The starting design is a 67-residue minibinder aimed at ribosomal RNA large subunit methyltransferase H from a Saprospiraceae bacterium. All the structures and outcomes here are computed predictions, untested by experiment.

Target sequence: MKTRLIYQGKSGKNHFDKAEDMYLSRIKKYISFDIQQLQPLKLSNALSVEEIRKKEEEYFLKKLPTDSLIILLDEKGKSYNSSSFSKFLDKMTSFQSKKIIFVIGGAFGFSNSMKQRADHIVRLSDMTMAHHLARIVFLEQLYRAFTIIKGEPYHNA

Starting binder: SEEEELARYYAEARERLRRIERLGERADEAEGEELERTLDQLFRALQAYTDNPDAYLDEHGEIPFEQ

The two are predicted to dock like this:
Amino acid sequence: MKTRLIYQGKSGKNHFDKAEDMYLSRIKKYISFDIQQLQPLKLSNALSVEEIRKKEEEYFLKKLPTDSLIILLDEKGKSYNSSSFSKFLDKMTSFQSKKIIFVIGGAFGFSNSMKQRADHIVRLSDMTMAHHLARIVFLEQLYRAFTIIKGEPYHNA
Amino acid sequence: SEEEELARYYAEARERLRRIERLGERADEAEGEELERTLDQLFRALQAYTDNPDAYLDEHGEIPFEQ
């Protein structure tokens, strides 16, 4: 089973390079996992929000592995605590063979078409947060979920 | 009031996120023992931030890491 986080972002200083490496190392002990950073689309300032969302959707869909289970990370998604998120992940990793792809959207969020294509929409936090914070919070939540699934102490790898 | 409690909750959450951000920046500039110590602090701060707050702070406002 292979899982991936996909997001758009520029290369360079992101506040969490070494912390992200730490979480990747810990998560990889439980599941095949990687992060795919996509270069931001160069889009005309004349585009509407809806046009931006649609072009981002097309860009993202071209990067998806065949036969993907798509989980959007979105403020309007379903909220979970750590226990319910671990049960959700256990179901997704145990009862199907699709690759599991988590997506953090761009600044304008996801198109309605993209939300309809997604298999699940998940809310990370009650807080609006910068993209780099959203990534590291997600990685912590993912790691915690796997420690719960495997019945292991949640504090170090 | 409910509005005041909510405002305080969000202010506290933002302060925790600011600390997380500062620790991340510090870790990216650190090496050796300082890096290990900073990453441990960041890991604990992220644990405390999650949507399960009763698992993260004791009655003294500290992260209750086991044993």

The binder lays two helices against the target. From the first, Tyr10, Ala13, Arg14 and Leu17 gather around target Met127, while Asp28 hydrogen-bonds to the target backbone from Phe16 to Lys18. From the second, Leu46 rests on target Tyr23, Ile136, Val137 and Glu140.

The first mutant combines A27P and Y49F, and is likely to bind far less avidly than the starting design. Binder Ala27 only grazes target Lys18, while binder Tyr49 hydrogen-bonds to target Ser125 and leans on Met129 and Val137. The mutant cannot be placed reliably. Proline may disrupt the first helix, and phenylalanine lacks the bonding hydroxyl, so either could be responsible.

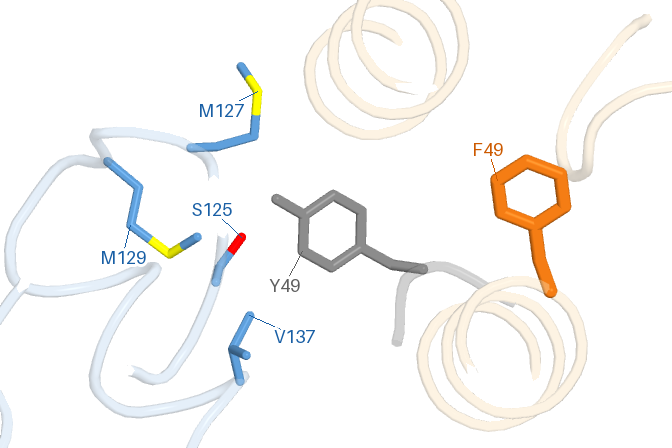
Y49F on the earlier pose, with the old side chain gray, the new one orange, and target Ser125, Met127, Met129 and Val137 blue. The close-ups each come from a single predicted structure, whose polar contacts are dashed; the description keeps to bonds found in a majority of the models.

With A30G and F65M, the predicted interaction loses much of its strength against the running best, still the starting design. Both are binder loop positions: the Ala30 backbone hydrogen-bonds to target Lys18, and Phe65 has no lasting contact here. No dependable pose emerges. Glycine might loosen its loop, but that effect cannot be separated from losing the aromatic ring.

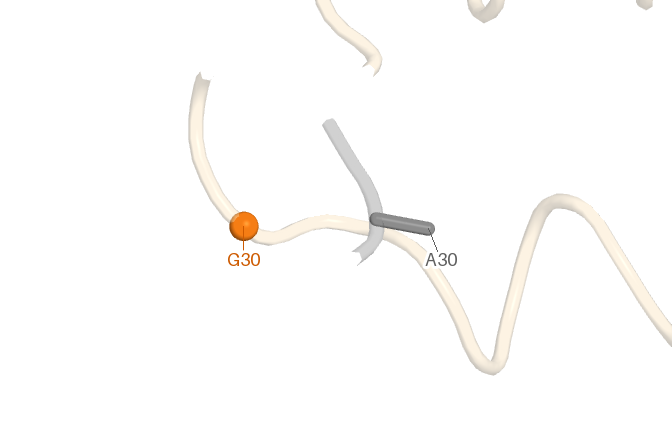
A30G on the earlier pose, with no target residue near enough to draw.

The A13M and F43M mutant is predicted to perform better against the target, and becomes the running best. In the first helix, Met13 keeps alanine's contact with target Met127 and offers it more nonpolar surface. In the second, Phe43 touches target Met22, Tyr23, Arg26, Tyr143 and Tyr154, whereas Met43 keeps Arg26 and Tyr154. Fuller packing at the first site or a more pliable fit at the second could explain the gain.

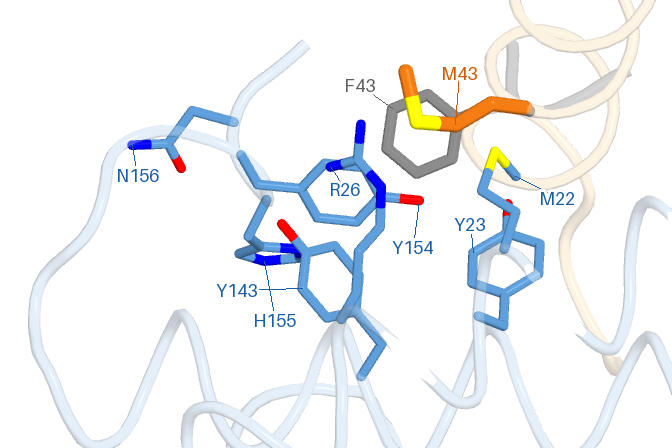
F43M beside target Met22, Tyr23, Arg26, Tyr143 and Tyr154.

Together, L42I and Y49A are expected to make the binder far less potent. On its second helix, Leu42 meets target Phe16, and Tyr49 engages target Ser125 and Val137. The mutant has no trustworthy pose, but alanine removes both ring and hydroxyl, and beta-branched isoleucine suits a helix less well than leucine. Either could matter.

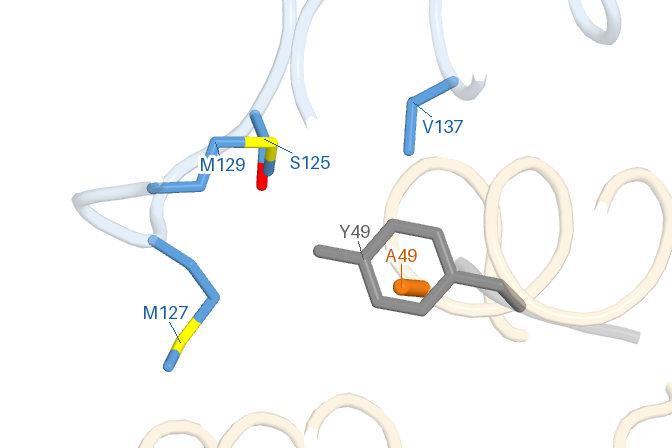
Y49A on the earlier pose, near target Ser125, Met127, Met129 and Val137.

For M13N, binding probably stays about the same. Asparagine lies against target Met127 as methionine does, which suggests that this position does not need a large hydrophobic side chain. Ties are not carried forward, so the binder keeps Met13.

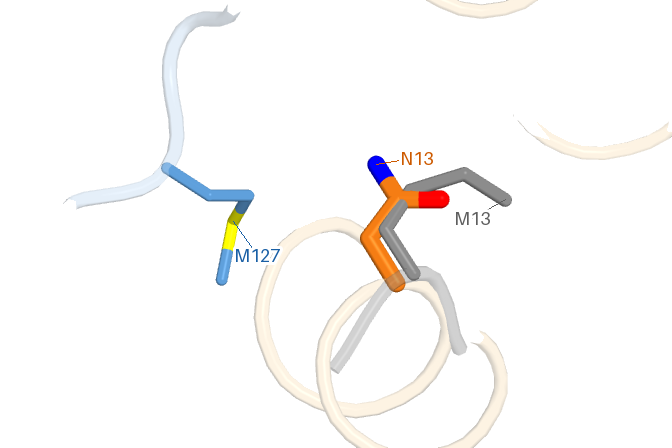
M13N next to target Met127.

The D58N mutant is likely to bind about as well as the running best. Asp58, in the binder's second helix, brushes target Asn81, and the neutral asparagine finds no regular partner. Elsewhere, binder Tyr9 and Glu21 gain hydrogen bonds while Glu25 and Asp28 lose some, perhaps an even trade.

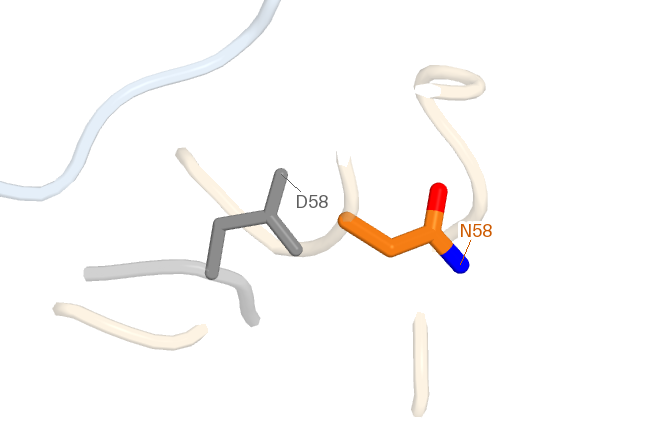
D58N with the old binder laid onto the new pose, and no target residue within drawing range.

With E59K, the modelled interaction gains strength, giving a new running best. Neither glutamate nor lysine makes a persistent target contact from this second-helix position, so local contacts do not explain why the charge reversal helps. Further off, binder Tyr9 gains a hydrogen bond to target Asp126 and binder Asp54 meets target Ser82, while some contacts with target His15 and Phe16 drop away.

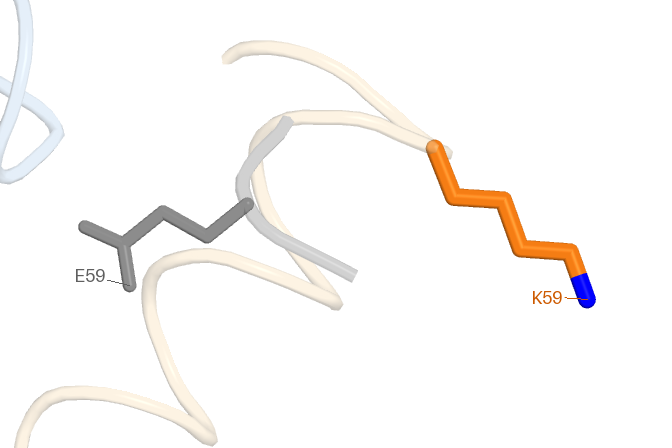
E59K with the old binder laid onto the new pose, and no target residue close enough to show.

The F65Y mutant is predicted to perform on par with the running best. By now, Phe65 in the binder's tail nestles against target Glu75, Arg123, Asp126, Met127 and Thr128. Tyrosine keeps those contacts and adds a hydrogen bond to target Thr128, which may only repay the cost of taking its hydroxyl out of water.

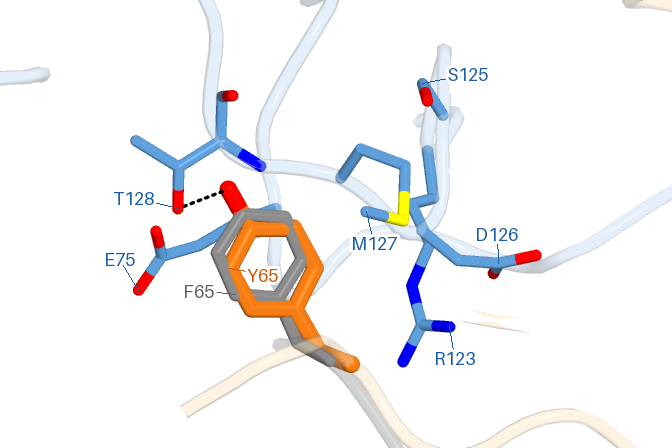
F65Y among target Glu75, Arg123 and Ser125 through Thr128.

Q47M with E66I is expected to leave the binder far less potent. Gln47, in its second helix, hydrogen-bonds to the backbone of target Tyr154 and uses its own backbone to bond with target Arg144. Glu66, in its tail, pairs backbone to backbone with target Asp126 and touches Met127. No reliable pose is found. Both substitutions replace polar side chains with greasy ones, and methionine cannot reproduce glutamine's side-chain bond, but neither is isolated as the cause.

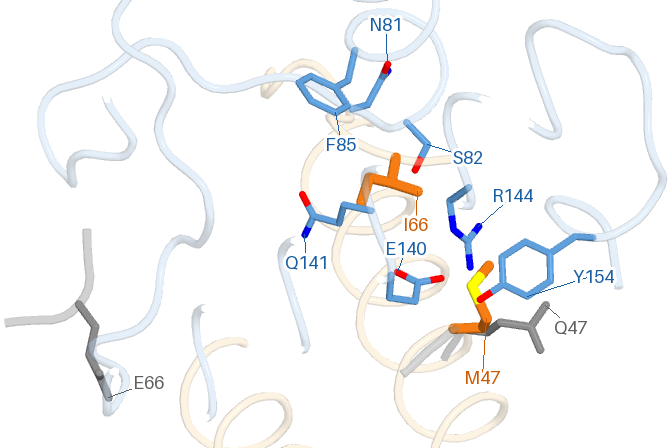
E66I and Q47M on the earlier pose, with target residues including Glu140, Gln141, Arg144 and Tyr154.

For the Y10R and P64L mutant, binding probably deteriorates. Arginine keeps tyrosine's contact from the first helix to target Met127, while leucine in the tail loses proline's faint touch on target Arg123 and Asp126. Hydrogen bonds from binder Tyr9 and Asp54 also vanish, although Asp28 gains contacts. An aromatic ring may suit the target methionine better, or proline may help hold the tail in shape.

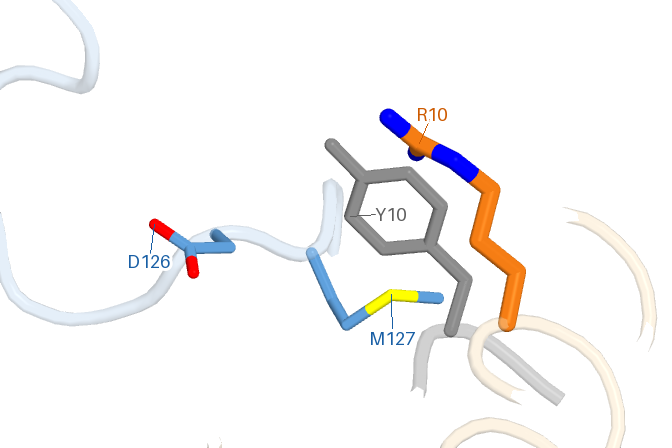
Y10R beside target Asp126 and Met127.

The M43R mutant is likely to bind about as avidly as the running best. Arginine preserves methionine's contact with target Tyr154 but brings a positive charge near target Arg26. Its long aliphatic stem may stand in for methionine, and contacts regained by binder Glu25 and Asp28 may offset the repulsion and the losses at binder Thr50 and Asp54.

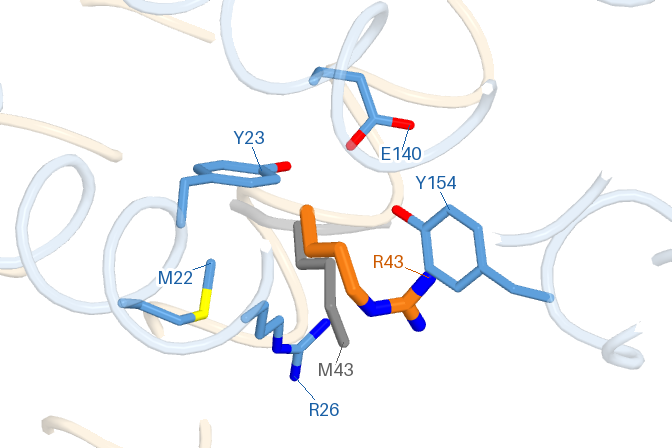
M43R with target Met22, Tyr23, Arg26, Glu140 and Tyr154.

With P53R, the computed interaction gains strength, and this mutant becomes the running best. Pro53 sits in the binder's second helix without a stable target contact. Arginine reaches across to form a salt bridge with target Asp126, hydrogen-bond to Ser79 and the Tyr80 backbone, and lie along Leu124. These gains appear to outweigh the like charge of nearby target Arg123. Taking proline out of a helix may also help.

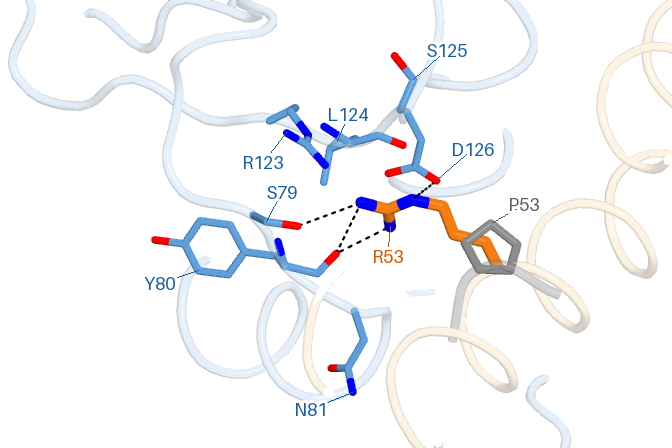
P53R with target Ser79, Tyr80, Arg123, Leu124 and Asp126.

The E25A mutant is predicted to perform on a level with the running best. Glu25, in the binder's first helix, hydrogen-bonds to target His15 through both side chain and backbone. Alanine keeps the backbone bond and rests against the histidine, so the carboxylate seems dispensable.

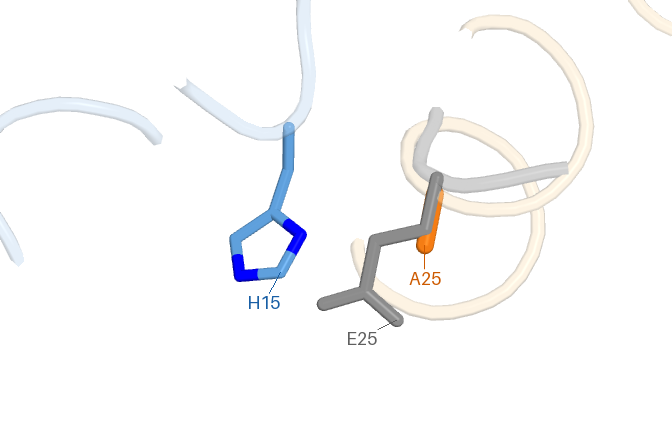
E25A next to target His15.

E66K is expected to make the binder neither more nor less potent. Lysine retains the backbone pairing with target Asp126 and the contact with Met127, and adds a backbone bond to Thr128. Bonding through the main chain would explain why either charge is tolerated.

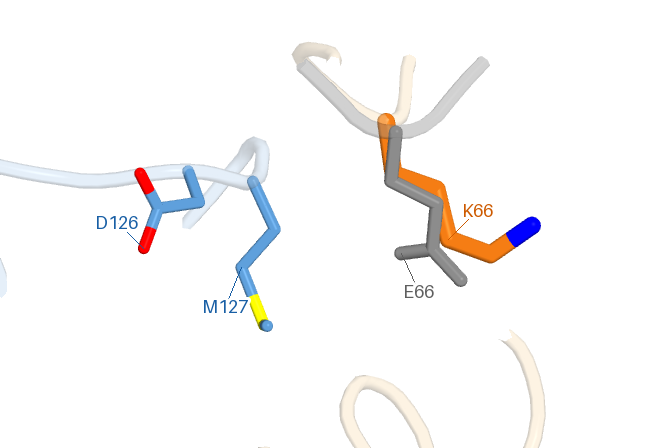
E66K beside target Asp126 and Met127.

For E21S, binding probably persists unchanged. Glu21, in the binder's first helix, hydrogen-bonds to target His132, whereas the shorter serine only skims target Phe16, His132 and Leu133. That bond apparently adds little, as is common when water competes for the same groups.

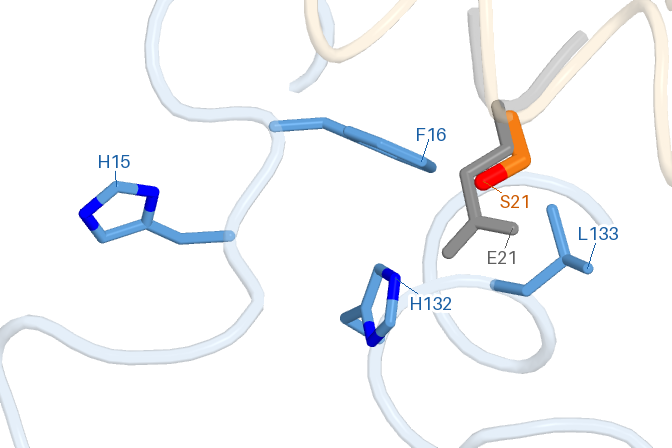
E21S near target His15, Phe16, His132 and Leu133.

The L57M mutant is likely to bind about as well as the running best. Leucine touches target Asn81 from the second helix, and methionine extends this to Tyr80. Binder Glu62 gains a salt bridge with target Arg123, while binder Arg53 loses its bond to target Ser79, so the shifts may cancel.

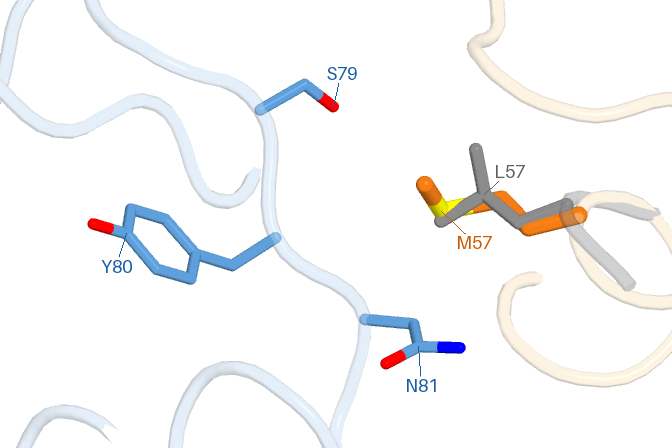
L57M alongside target Ser79, Tyr80 and Asn81.

With L17A and E25F, both in the first helix, the modelled interaction keeps the strength of the running best. Alanine gives up leucine's packing against target Met127 and Met129 and scarcely reaches Leu133. Phenylalanine trades glutamate's hydrogen bonds with target His15 for packing against it. Both changes may be mild, or one may compensate for the other.

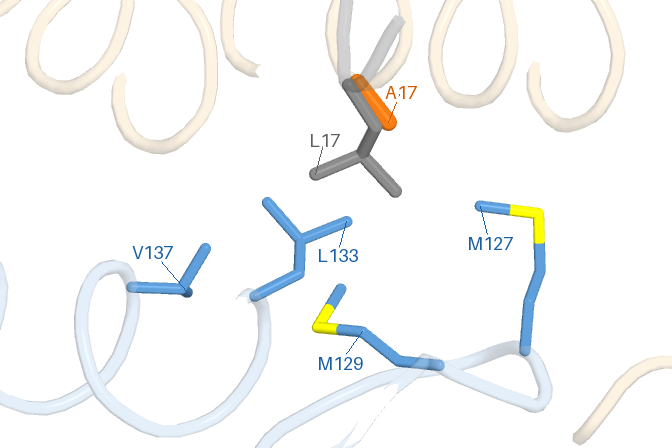
L17A with target Met127, Met129, Leu133 and Val137.

The best design overall carries A13M, F43M, P53R and E59K, and is predicted to bind far better than the starting design.

Final binder: SEEEELARYYAEMRERLRRIERLGERADEAEGEELERTLDQLMRALQAYTDNRDAYLDKHGEIPFEQ

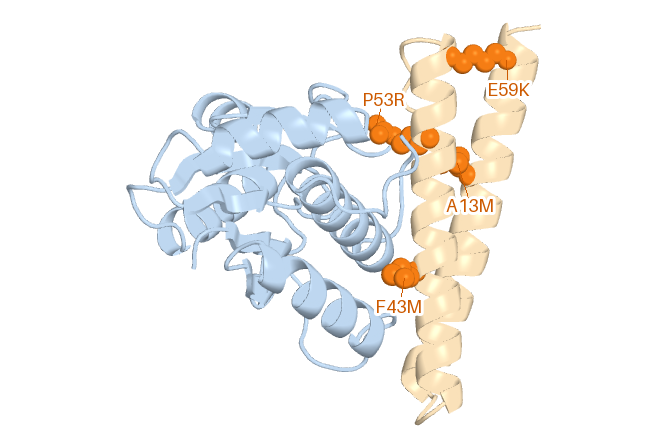
The final complex, with the target pale blue, the binder pale orange and the side chains that differ from the start as orange spheres.

The predictions favor a largely nonpolar binding face with polar contacts around it. Binder Tyr10 and Met13 cover target Met127, binder Ile20 and Leu42 meet target Phe16, and binder Leu46 and Tyr49 sit against the target helix bearing Val137, though several of these positions are never varied. The clearest gains come from arginine at binder position 53, within reach of target Asp126, and lysine at 59, whose benefit has no direct contact to explain it.

Other binder positions offer latitude: methionine or asparagine at 13, methionine or arginine at 43, phenylalanine or tyrosine at 65, either charge at 66, and small side chains at 21 or 25. The warnings all come from paired substitutions, so individual blame is uncertain. With that caveat, the predictions favor keeping binder Tyr10, Leu42, Gln47, Tyr49, Pro64 and an aromatic ring at 65, and avoiding proline at 27, glycine at 30 and isoleucine at 66.